The target is an MmcQ/YjbR family DNA-binding protein from Caulobacteraceae.

Target sequence: MPVSPADARRLAAALPDVVDASSDRALNFQIDGKGFAWSWNERVHPKKPRVPRLDILAVRCPKDEKGPLQFANPEAFVQDPHYADYGAVVVRLDAIDEADLAELLAQGRESLLAAKRRPGGARTRRSPATR

Starting minibinder sequence: MKLSEKTKKEIEDEIEHSIAEVKTTLGFIKESPGNADVYLKSLKMQGIEFVEEIKKLIKRNEKGEDQ

Predicted complex (target, then binder):
Amino acid sequence: MPVSPADARRLAAALPDVVDASSDRALNFQIDGKGFAWSWNERVHPKKPRVPRLDILAVRCPKDEKGPLQFANPEAFVQDPHYADYGAVVVRLDAIDEADLAELLAQGRESLLAAKRRPGGARTRRSPATR
Amino acid sequence: MKLSEKTKKEIEDEIEHSIAEVKTTLGFIKESPGNADVYLKSLKMQGIEFVEEIKKLIKRNEKGEDQ
């Protein structure tokens, strides 16, 4: 089933401490005042400015983790030169199932929280495979 | 080298387009300051794209003069 923008908002709201800062034109999910997922701005025409897409979402992802993630479901991701050297992936809501999006959002939130920690700081839960 | 009237017009159009793009991206920062880092990256890329487009227009003009 395709994921709607409303579904994306519901999934983000299920995560701890998420603030939904979305408007009627653009999704925007934040933790501690910083966005971890937001509507991707598409260049539809080379002579016109980019416009937001409610149905295509950028989600924070460490640069070295983007390759394996996109390889696992290449049809779901958009390649944008503005994101090539940036810590986020761009996902089509109509090409990802709800469970995968929920996991992607949770991982995006965690990547932002992990970036705030230093060696010797707060712990991160072990991967599900080790539990 | 002389710029043709066509090339002058194309450069003027690209300048106008680039200004509109920068204003739109700055608008995204104002609307969503929590995402400023991604939009600052976009501004950098927009500058690179602008230079590359101007280079293409100048190169095309040079080829037209030689032919």
């Amino acid at each position: 089933m395709p994921v709607s923008p409303a579904d994306a908002r519901r999934l983000a709201a299920a995560l701890p401490d998420v603030v939904d800062a979305s408007s009627d034109r653009a999704l925007n999910f934040q933790i501690d005042g910083k966005g971890f997922a937001w509507s991707w701005n598409e260049r539809v025409h080379p002579k016109k400015p980019r416009v937001p897409r409610l149905d295509i979402l950028a989600v924070r992802c460490p640069k070295d983790e983007k390759g394996p993630l996109q390889f696992a479901n290449p049809e779901a991701f958009v390649q944008d030169p503005h994101y090539a050297d940036y810590g986020a992936v761009v996902v089509r809501l109509d090409a990802i199932d709800e469970a995968d999006l929920a996991e992607l959002l949770a991982q995006g939130r965690e990547s932002l929280l992990a970036a705030k920690r230093r060696p010797g700081g707060a712990r991160t839960r072990r991967s599900p495979a080790t539990r | 080298m002389k710029l043709s009237e066509k090339t002058k017009k194309e450069i003027e159009d690209e300048i106008e387009h680039s200004i509109a793009e920068v204003k739109t991206t700055l608008g995204f920062i104002k609307e969503s300051p929590g995402n400023a880092d991604v939009y600052l990256k976009s501004l950098k890329m927009q500058g690179i794209e602008f230079v590359e487009e101007i280079k293409k227009l100048i190169k095309r003009n040079e080829k037209g003069e030689d032919q």

Every structure and binding outcome here is a computed prediction, with no measurement behind it.

Problem: What happens when the binder takes leucine in place of Phe28 and threonine in place of Glu49?

Solution: The variant ranks far lower, so the starting design remains the parent sequence. Phe28 rests against the target's Asn41 and Arg50, while Glu49 forms a salt bridge with target Arg43 and a hydrogen bond with target His82. The variant cannot be placed reliably on the target, and the blame cannot be divided between its mutations.

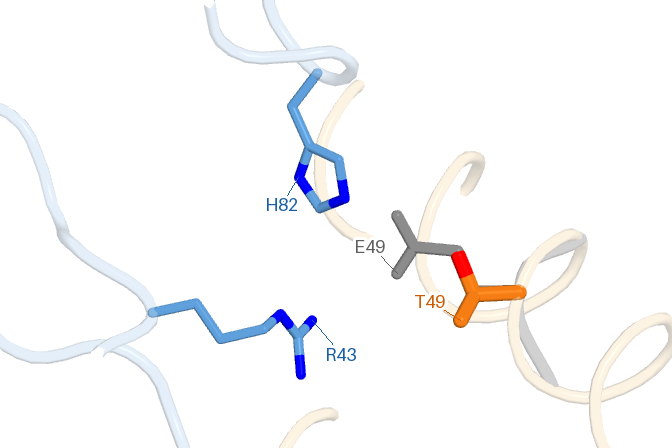
Threonine in place of Glu49, overlaid on the parent's pose near target Arg43 and His82, with the old side chain gray, the new one orange and target residues blue. In every panel, a dashed line is a polar contact in that particular model; a bond that most other predictions lack is treated as absent in the text.

Problem: How does glutamate in place of Gly64, late in the binder's second helix, fare?

Solution: It comes out ahead in the prediction and joins the parent sequence. Neither residue holds a contact with the target, so the interface offers no explanation. Glutamate suits a helix better than flexible glycine does, which may steady the binder itself.

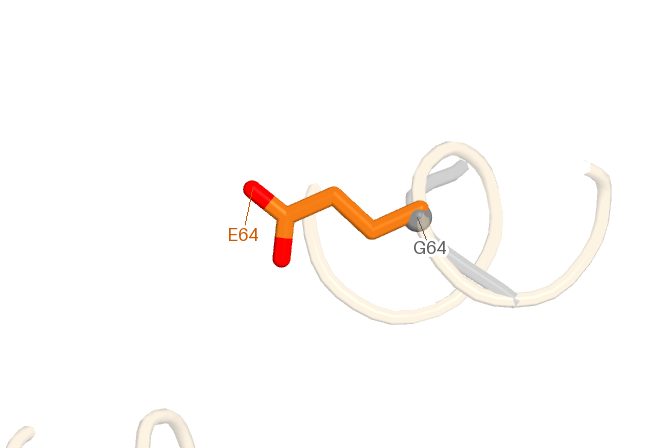
Glutamate in place of Gly64, with no target residue near enough to draw.

Problem: What about tryptophan in place of the binder's Phe28, together with histidine in place of Lys41?

Solution: The calculation favors the pair, and both are carried forward. In the first helix, Trp28 lies against target Asn41 and Arg50, where this parent's phenylalanine reaches only Asn41. In the second, Lys41's salt bridge and backbone hydrogen bond to target Asp85 disappear, and His41 instead bonds to the backbone of target His82 and leans on Tyr86.

Nearby, binder Asp37 trades its contacts with target Tyr86 for a salt bridge to Lys34. Added ring surface may help, though neither mutation is tested alone.

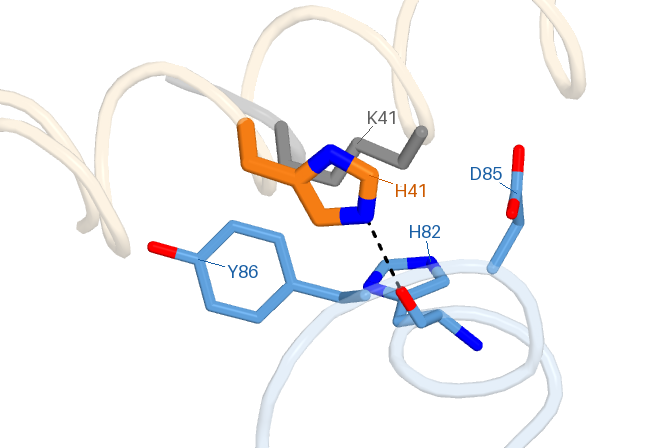
Histidine in place of Lys41, beside target His82, Asp85 and Tyr86.

Problem: What does leucine in place of Glu49 do in the binder's second helix?

Solution: It is far inferior by the score and is dropped. Glutamate pairs with target Arg43 and hydrogen-bonds to His82, whereas leucine only grazes that histidine. Binder His17 also loses its hydrogen bond to the backbone of target Pro46. A bulky, oily side chain seems poorly suited to this polar spot.

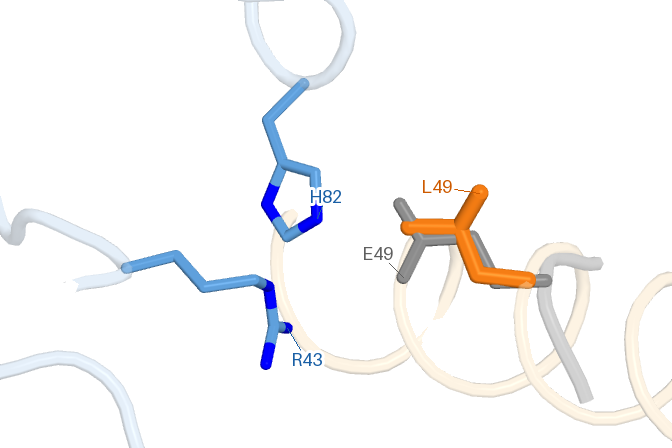
Leucine in place of Glu49, near target Arg43 and His82.

Problem: And arginine in place of the same Glu49?

Solution: This step ranks lower, so glutamate stays. The arginine lies against target Arg43 and hydrogen-bonds to the backbone of Pro46, while binder Val38 loses its hold on target Tyr86. Two positive charges now sit where a salt bridge was, and their repulsion plausibly outweighs the new contacts.

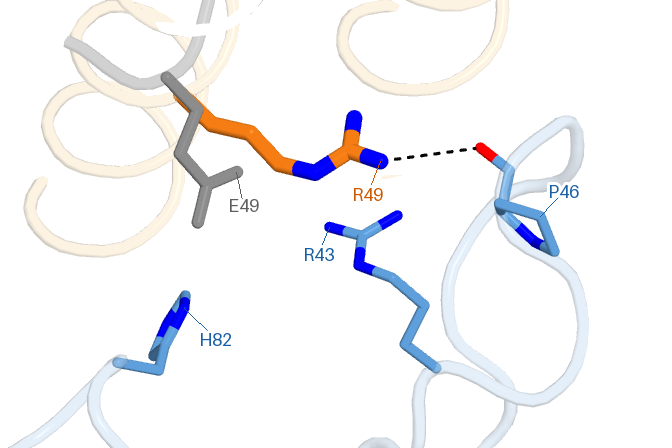
Arginine in place of Glu49, with target Arg43, Pro46 and His82.

Problem: How does the binder respond to aspartate in place of Glu21, in its first helix?

Solution: The variant ranks higher and becomes the parent sequence. Both acids form a salt bridge with target Arg43, so the contacts alone do not explain the gain. Aspartate is shorter by one carbon and may give up less freedom in holding that pairing.

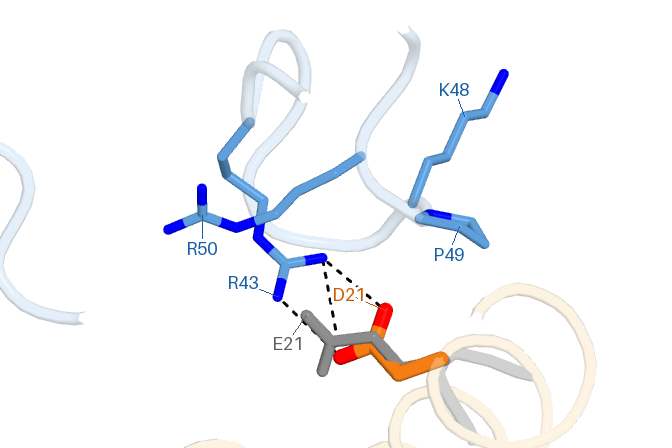
Aspartate in place of Glu21, among target Arg43, Lys48, Pro49 and Arg50.

Problem: What follows from tyrosine in place of His17, phenylalanine in place of Ser18 and serine in place of Thr24, all in the binder's first helix?

Solution: The combination is superior by the score, and all three enter the parent sequence. Tyr17 still rests on target Lys47, though without histidine's hydrogen bond to its backbone. Ser24 meets target Pro49 as threonine does, and position 18 has no lasting target contact before or after.

Meanwhile, binder Trp28 leaves target Arg50 and settles against Arg25, Ala26 and Pro52. That broader seat could account for the gain, but no single mutation can claim it.

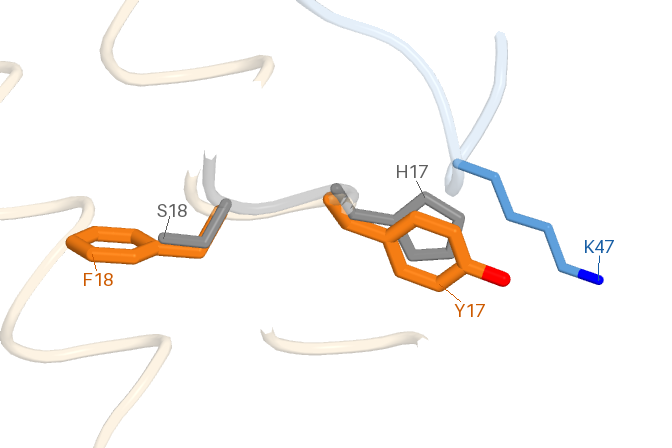
Tyrosine in place of His17 and phenylalanine in place of Ser18, with target Lys47.

Problem: What if the binder has lysine in place of Glu5 and arginine in place of Asp37?

Solution: The ranking is about the same, and neither is kept. Position 5, in the first helix, has no steady target contact with either charge. Asp37, early in the second helix, forms salt bridges with target Lys34 and Arg60 and a hydrogen bond with Tyr86, while arginine merely brushes that tyrosine.

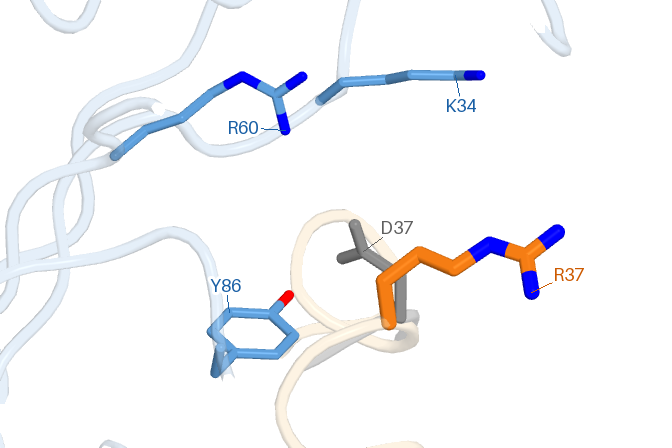
Arginine in place of Asp37, near target Lys34, Arg60 and Tyr86.

Problem: How does arginine in place of the binder's Asp37 do alone?

Solution: It comes out about level, leaving the parent sequence unchanged. The same salt bridges and hydrogen bond vanish, so Lys5 is apparently not masking a penalty in the previous step. Surface salt bridges compete with water, which may be why these count for so little.

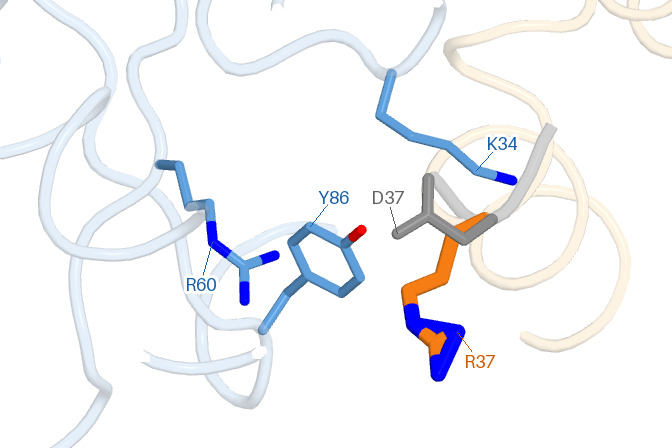
Arginine in place of Asp37 as a single mutation, with target Lys34, Arg60 and Tyr86.

Problem: What is the effect of glutamate in place of Lys55, in the binder's second helix?

Solution: The calculation has no real preference, and lysine stays. Neither side chain engages the target consistently, which fits a charge reversal passing unnoticed.

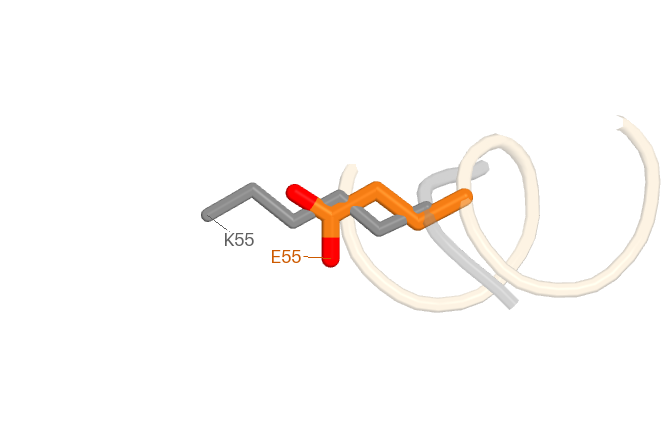
Glutamate in place of Lys55, with no target residue close enough to show.

Problem: Where does the binder land with aspartate in place of Glu14, arginine in place of Asp37 and leucine in place of Gln46?

Solution: It roughly ties with the parent sequence, which is retained. Neither acid at position 14 holds a target contact here. Arg37 gives up aspartate's bonds and brings its positive charge near target Arg60, while Leu46 presses on target His82, which glutamine only skims. These effects may cancel, or each may be small.

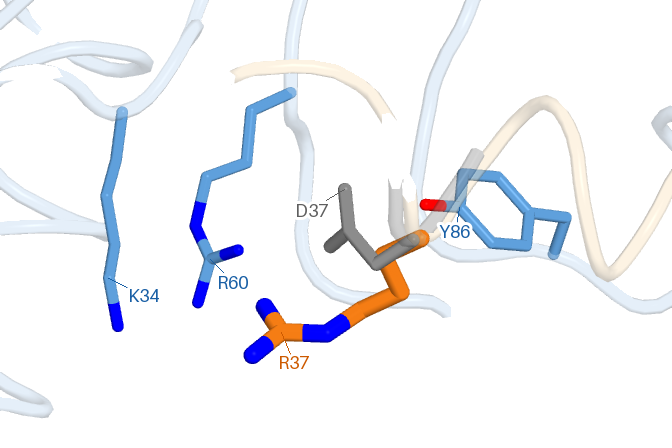
Arginine in place of Asp37, alongside target Lys34, Arg60 and Tyr86.

Problem: What comes of phenylalanine in place of the binder's Tyr17 and tyrosine in place of His41?

Solution: The prediction hardly moves, so the pair is set aside. Phe17 keeps the contact with target Lys47 and adds Arg43 and Lys48. Tyr41 preserves histidine's bond to the backbone of target His82 and its contact with Tyr86, and also rests on His82. Either polar ring appears able to serve at position 41, and extra contacts need not raise the ranking.

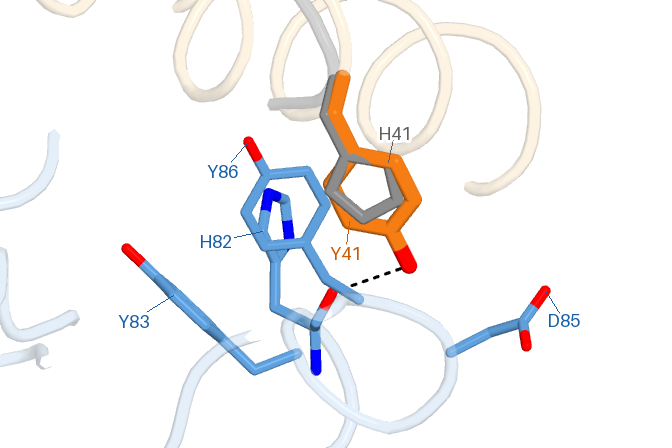
Tyrosine in place of His41, among target His82, Tyr83, Asp85 and Tyr86.

Problem: How about leucine in place of Tyr17 and threonine in place of Ser42 on the binder?

Solution: The variant ranks about even and is not adopted. Leu17 lies along target Lys47 and Lys48, suggesting that their long carbon stems need no aromatic partner. Thr42, like serine, has only glancing contact with target His82. Binder Trp28 shifts from target Arg25, Ala26 and Pro52 back to Arg50 at no evident cost, which weakens the idea that its seat explains the earlier gain.

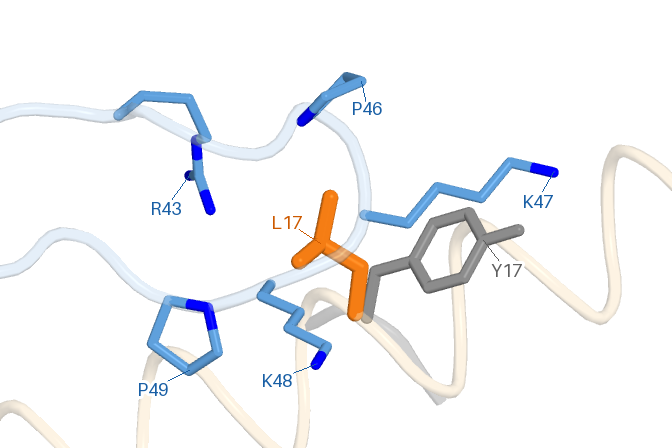
Leucine in place of Tyr17, with target Arg43, Pro46, Lys47, Lys48 and Pro49.

Problem: What happens with threonine in place of the binder's Ser24 and alanine in place of Glu49?

Solution: The result is about equal by the score, and the parent sequence stands. Thr24 keeps the contact with target Pro49, and binder Trp28 again moves to target Arg50. Ala49 loses glutamate's hydrogen bond and packing with target His82.

In this parent, Glu49 no longer bridges to target Arg43, which pairs with binder Asp21. Trimming the side chain may therefore cost little here, though the accompanying mutation clouds that reading.

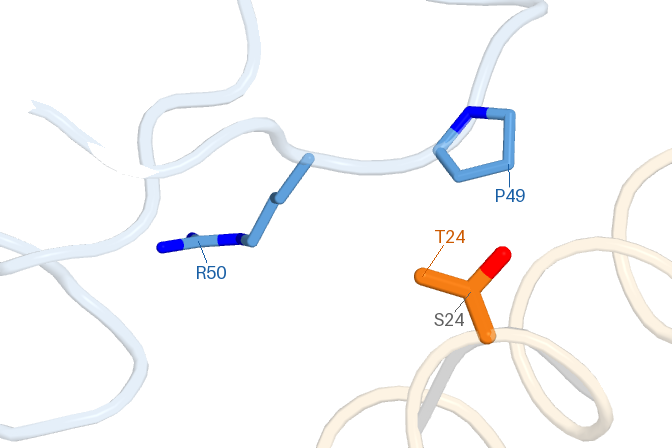
Threonine in place of Ser24, beside target Pro49 and Arg50.

Problem: How does the binder fare with aspartate in place of Ser32, methionine in place of Asp37 and isoleucine in place of Val38?

Solution: It falls far behind in the prediction and is discarded. In the parent, loop residue Ser32 just grazes target Asn28, Asp37 bridges to target Lys34 and Arg60, and Val38 nestles among target Trp38, Tyr83 and Tyr86. The variant has no trustworthy bound arrangement to inspect. Since position 37 tolerates arginine, crowding by isoleucine in that aromatic cluster is a reasonable suspect, but the other mutations are not cleared.

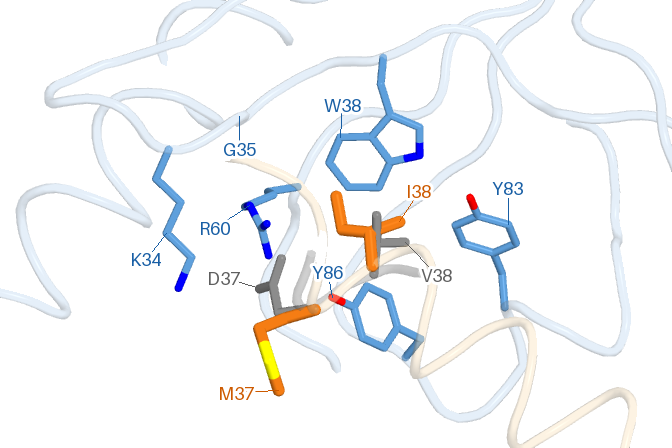
Isoleucine in place of Val38 and methionine in place of Asp37, overlaid on the parent's pose with target Lys34, Gly35, Trp38, Arg60, Tyr83 and Tyr86.

Problem: What about glutamine in place of the binder's His41, plus leucine in place of Glu49?

Solution: The calculation strongly disfavors this step, and neither mutation survives. Both original residues hydrogen-bond to target His82, and His41 also leans on target Tyr86. Where the variant sits is too uncertain to show what replaces those contacts. Leucine at 49 is very costly alone in an earlier parent, so it may be responsible again, while glutamine's share is unknown.

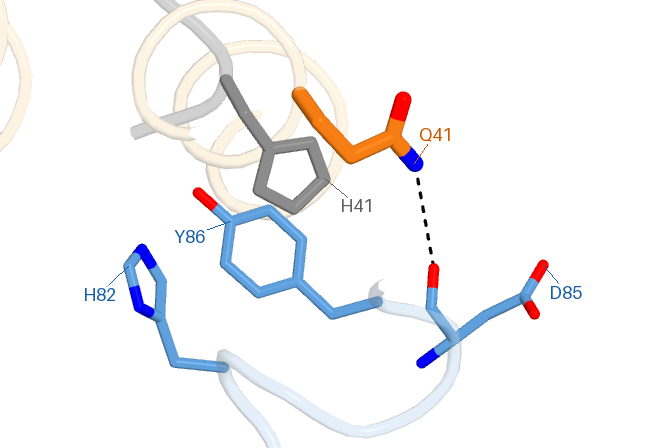
Glutamine in place of His41, near target His82, Asp85 and Tyr86.

Problem: What do glutamate in place of Trp28 and asparagine in place of Glu31 do at the end of the binder's first helix?

Solution: Together they rank worse, so the parent sequence holds. Tryptophan spreads over target Arg25, Ala26, Asn41 and Pro52, whereas glutamate scarcely reaches Asn41. Asn31 offers nothing to replace Glu31's salt bridge with target Arg25. The lost packing, the lost charge pairing or both could explain the drop.

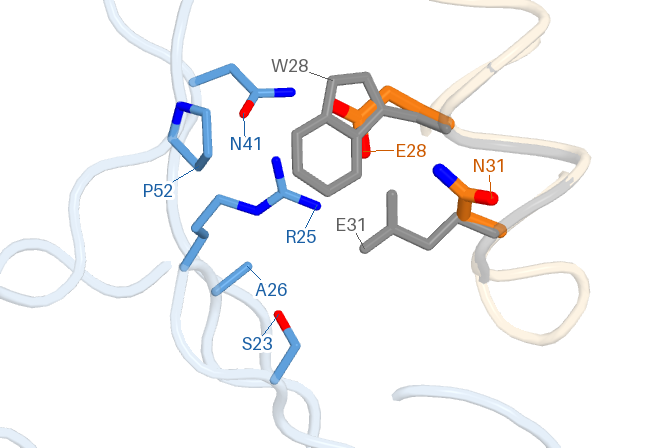
Glutamate in place of Trp28 and asparagine in place of Glu31, with target Ser23, Arg25, Ala26, Asn41 and Pro52.

Problem: How does asparagine in place of Ser42, in the binder's second helix, compare?

Solution: It ranks much the same, and serine remains. Serine lightly touches target His82, and asparagine adds only an equally faint contact with Tyr83, apparently too little to matter.

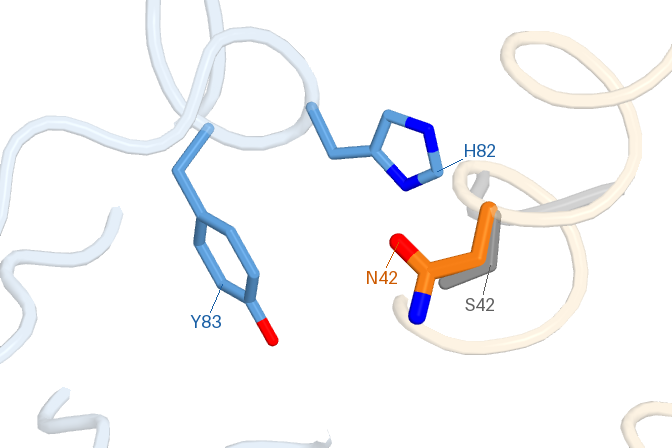
Asparagine in place of Ser42, beside target His82 and Tyr83.

The best design overall carries Tyr17, Phe18, Asp21, Ser24, Trp28, His41 and Glu64. It ranks far higher than the starting design, and its interface is predicted with confidence.

Final sequence: MKLSEKTKKEIEDEIEYFIADVKSTLGWIKESPGNADVYLHSLKMQGIEFVEEIKKLIKRNEKEEDQ

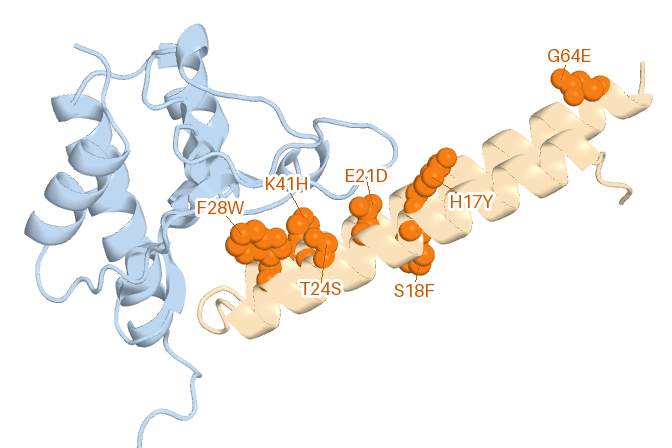
The whole final complex, with the target pale blue, the binder pale orange and side chains that differ from the start as orange spheres.

So what does this target want? Along the binder's first helix, the predictions favor a mix of acids and packing surface against a positively charged stretch of the target. Aspartate is preferred to glutamate at position 21, facing target Arg43. Position 17 accepts a ring or leucine against target Lys47, and position 24 takes serine or threonine against target Pro49. A large aromatic at 28 and an acid at 31, both reaching target Arg25, are favored together.

In the binder's loop, Gly34 bonds backbone to backbone with target Gly35, and Asn35 meets target Asn28 and Trp38, though neither position is tested. Along the second helix, the favored design has valine at 38 in the target's aromatic cluster, a hydrogen-bonding ring at 41 beside target His82 and Tyr86, and methionine at 45, also untested, against that same histidine. Away from the interface, glutamate outranks glycine at 64.

The predictions argue against leucine or arginine at binder position 49, where glutamate serves and alanine is tolerated alongside Thr24. They also disfavor stripping the binder's Trp28 and Glu31 together, or combining Asp32, Met37 and Ile38. The salt bridges of binder Asp37, however persuasive they look, can be lost with little predicted cost.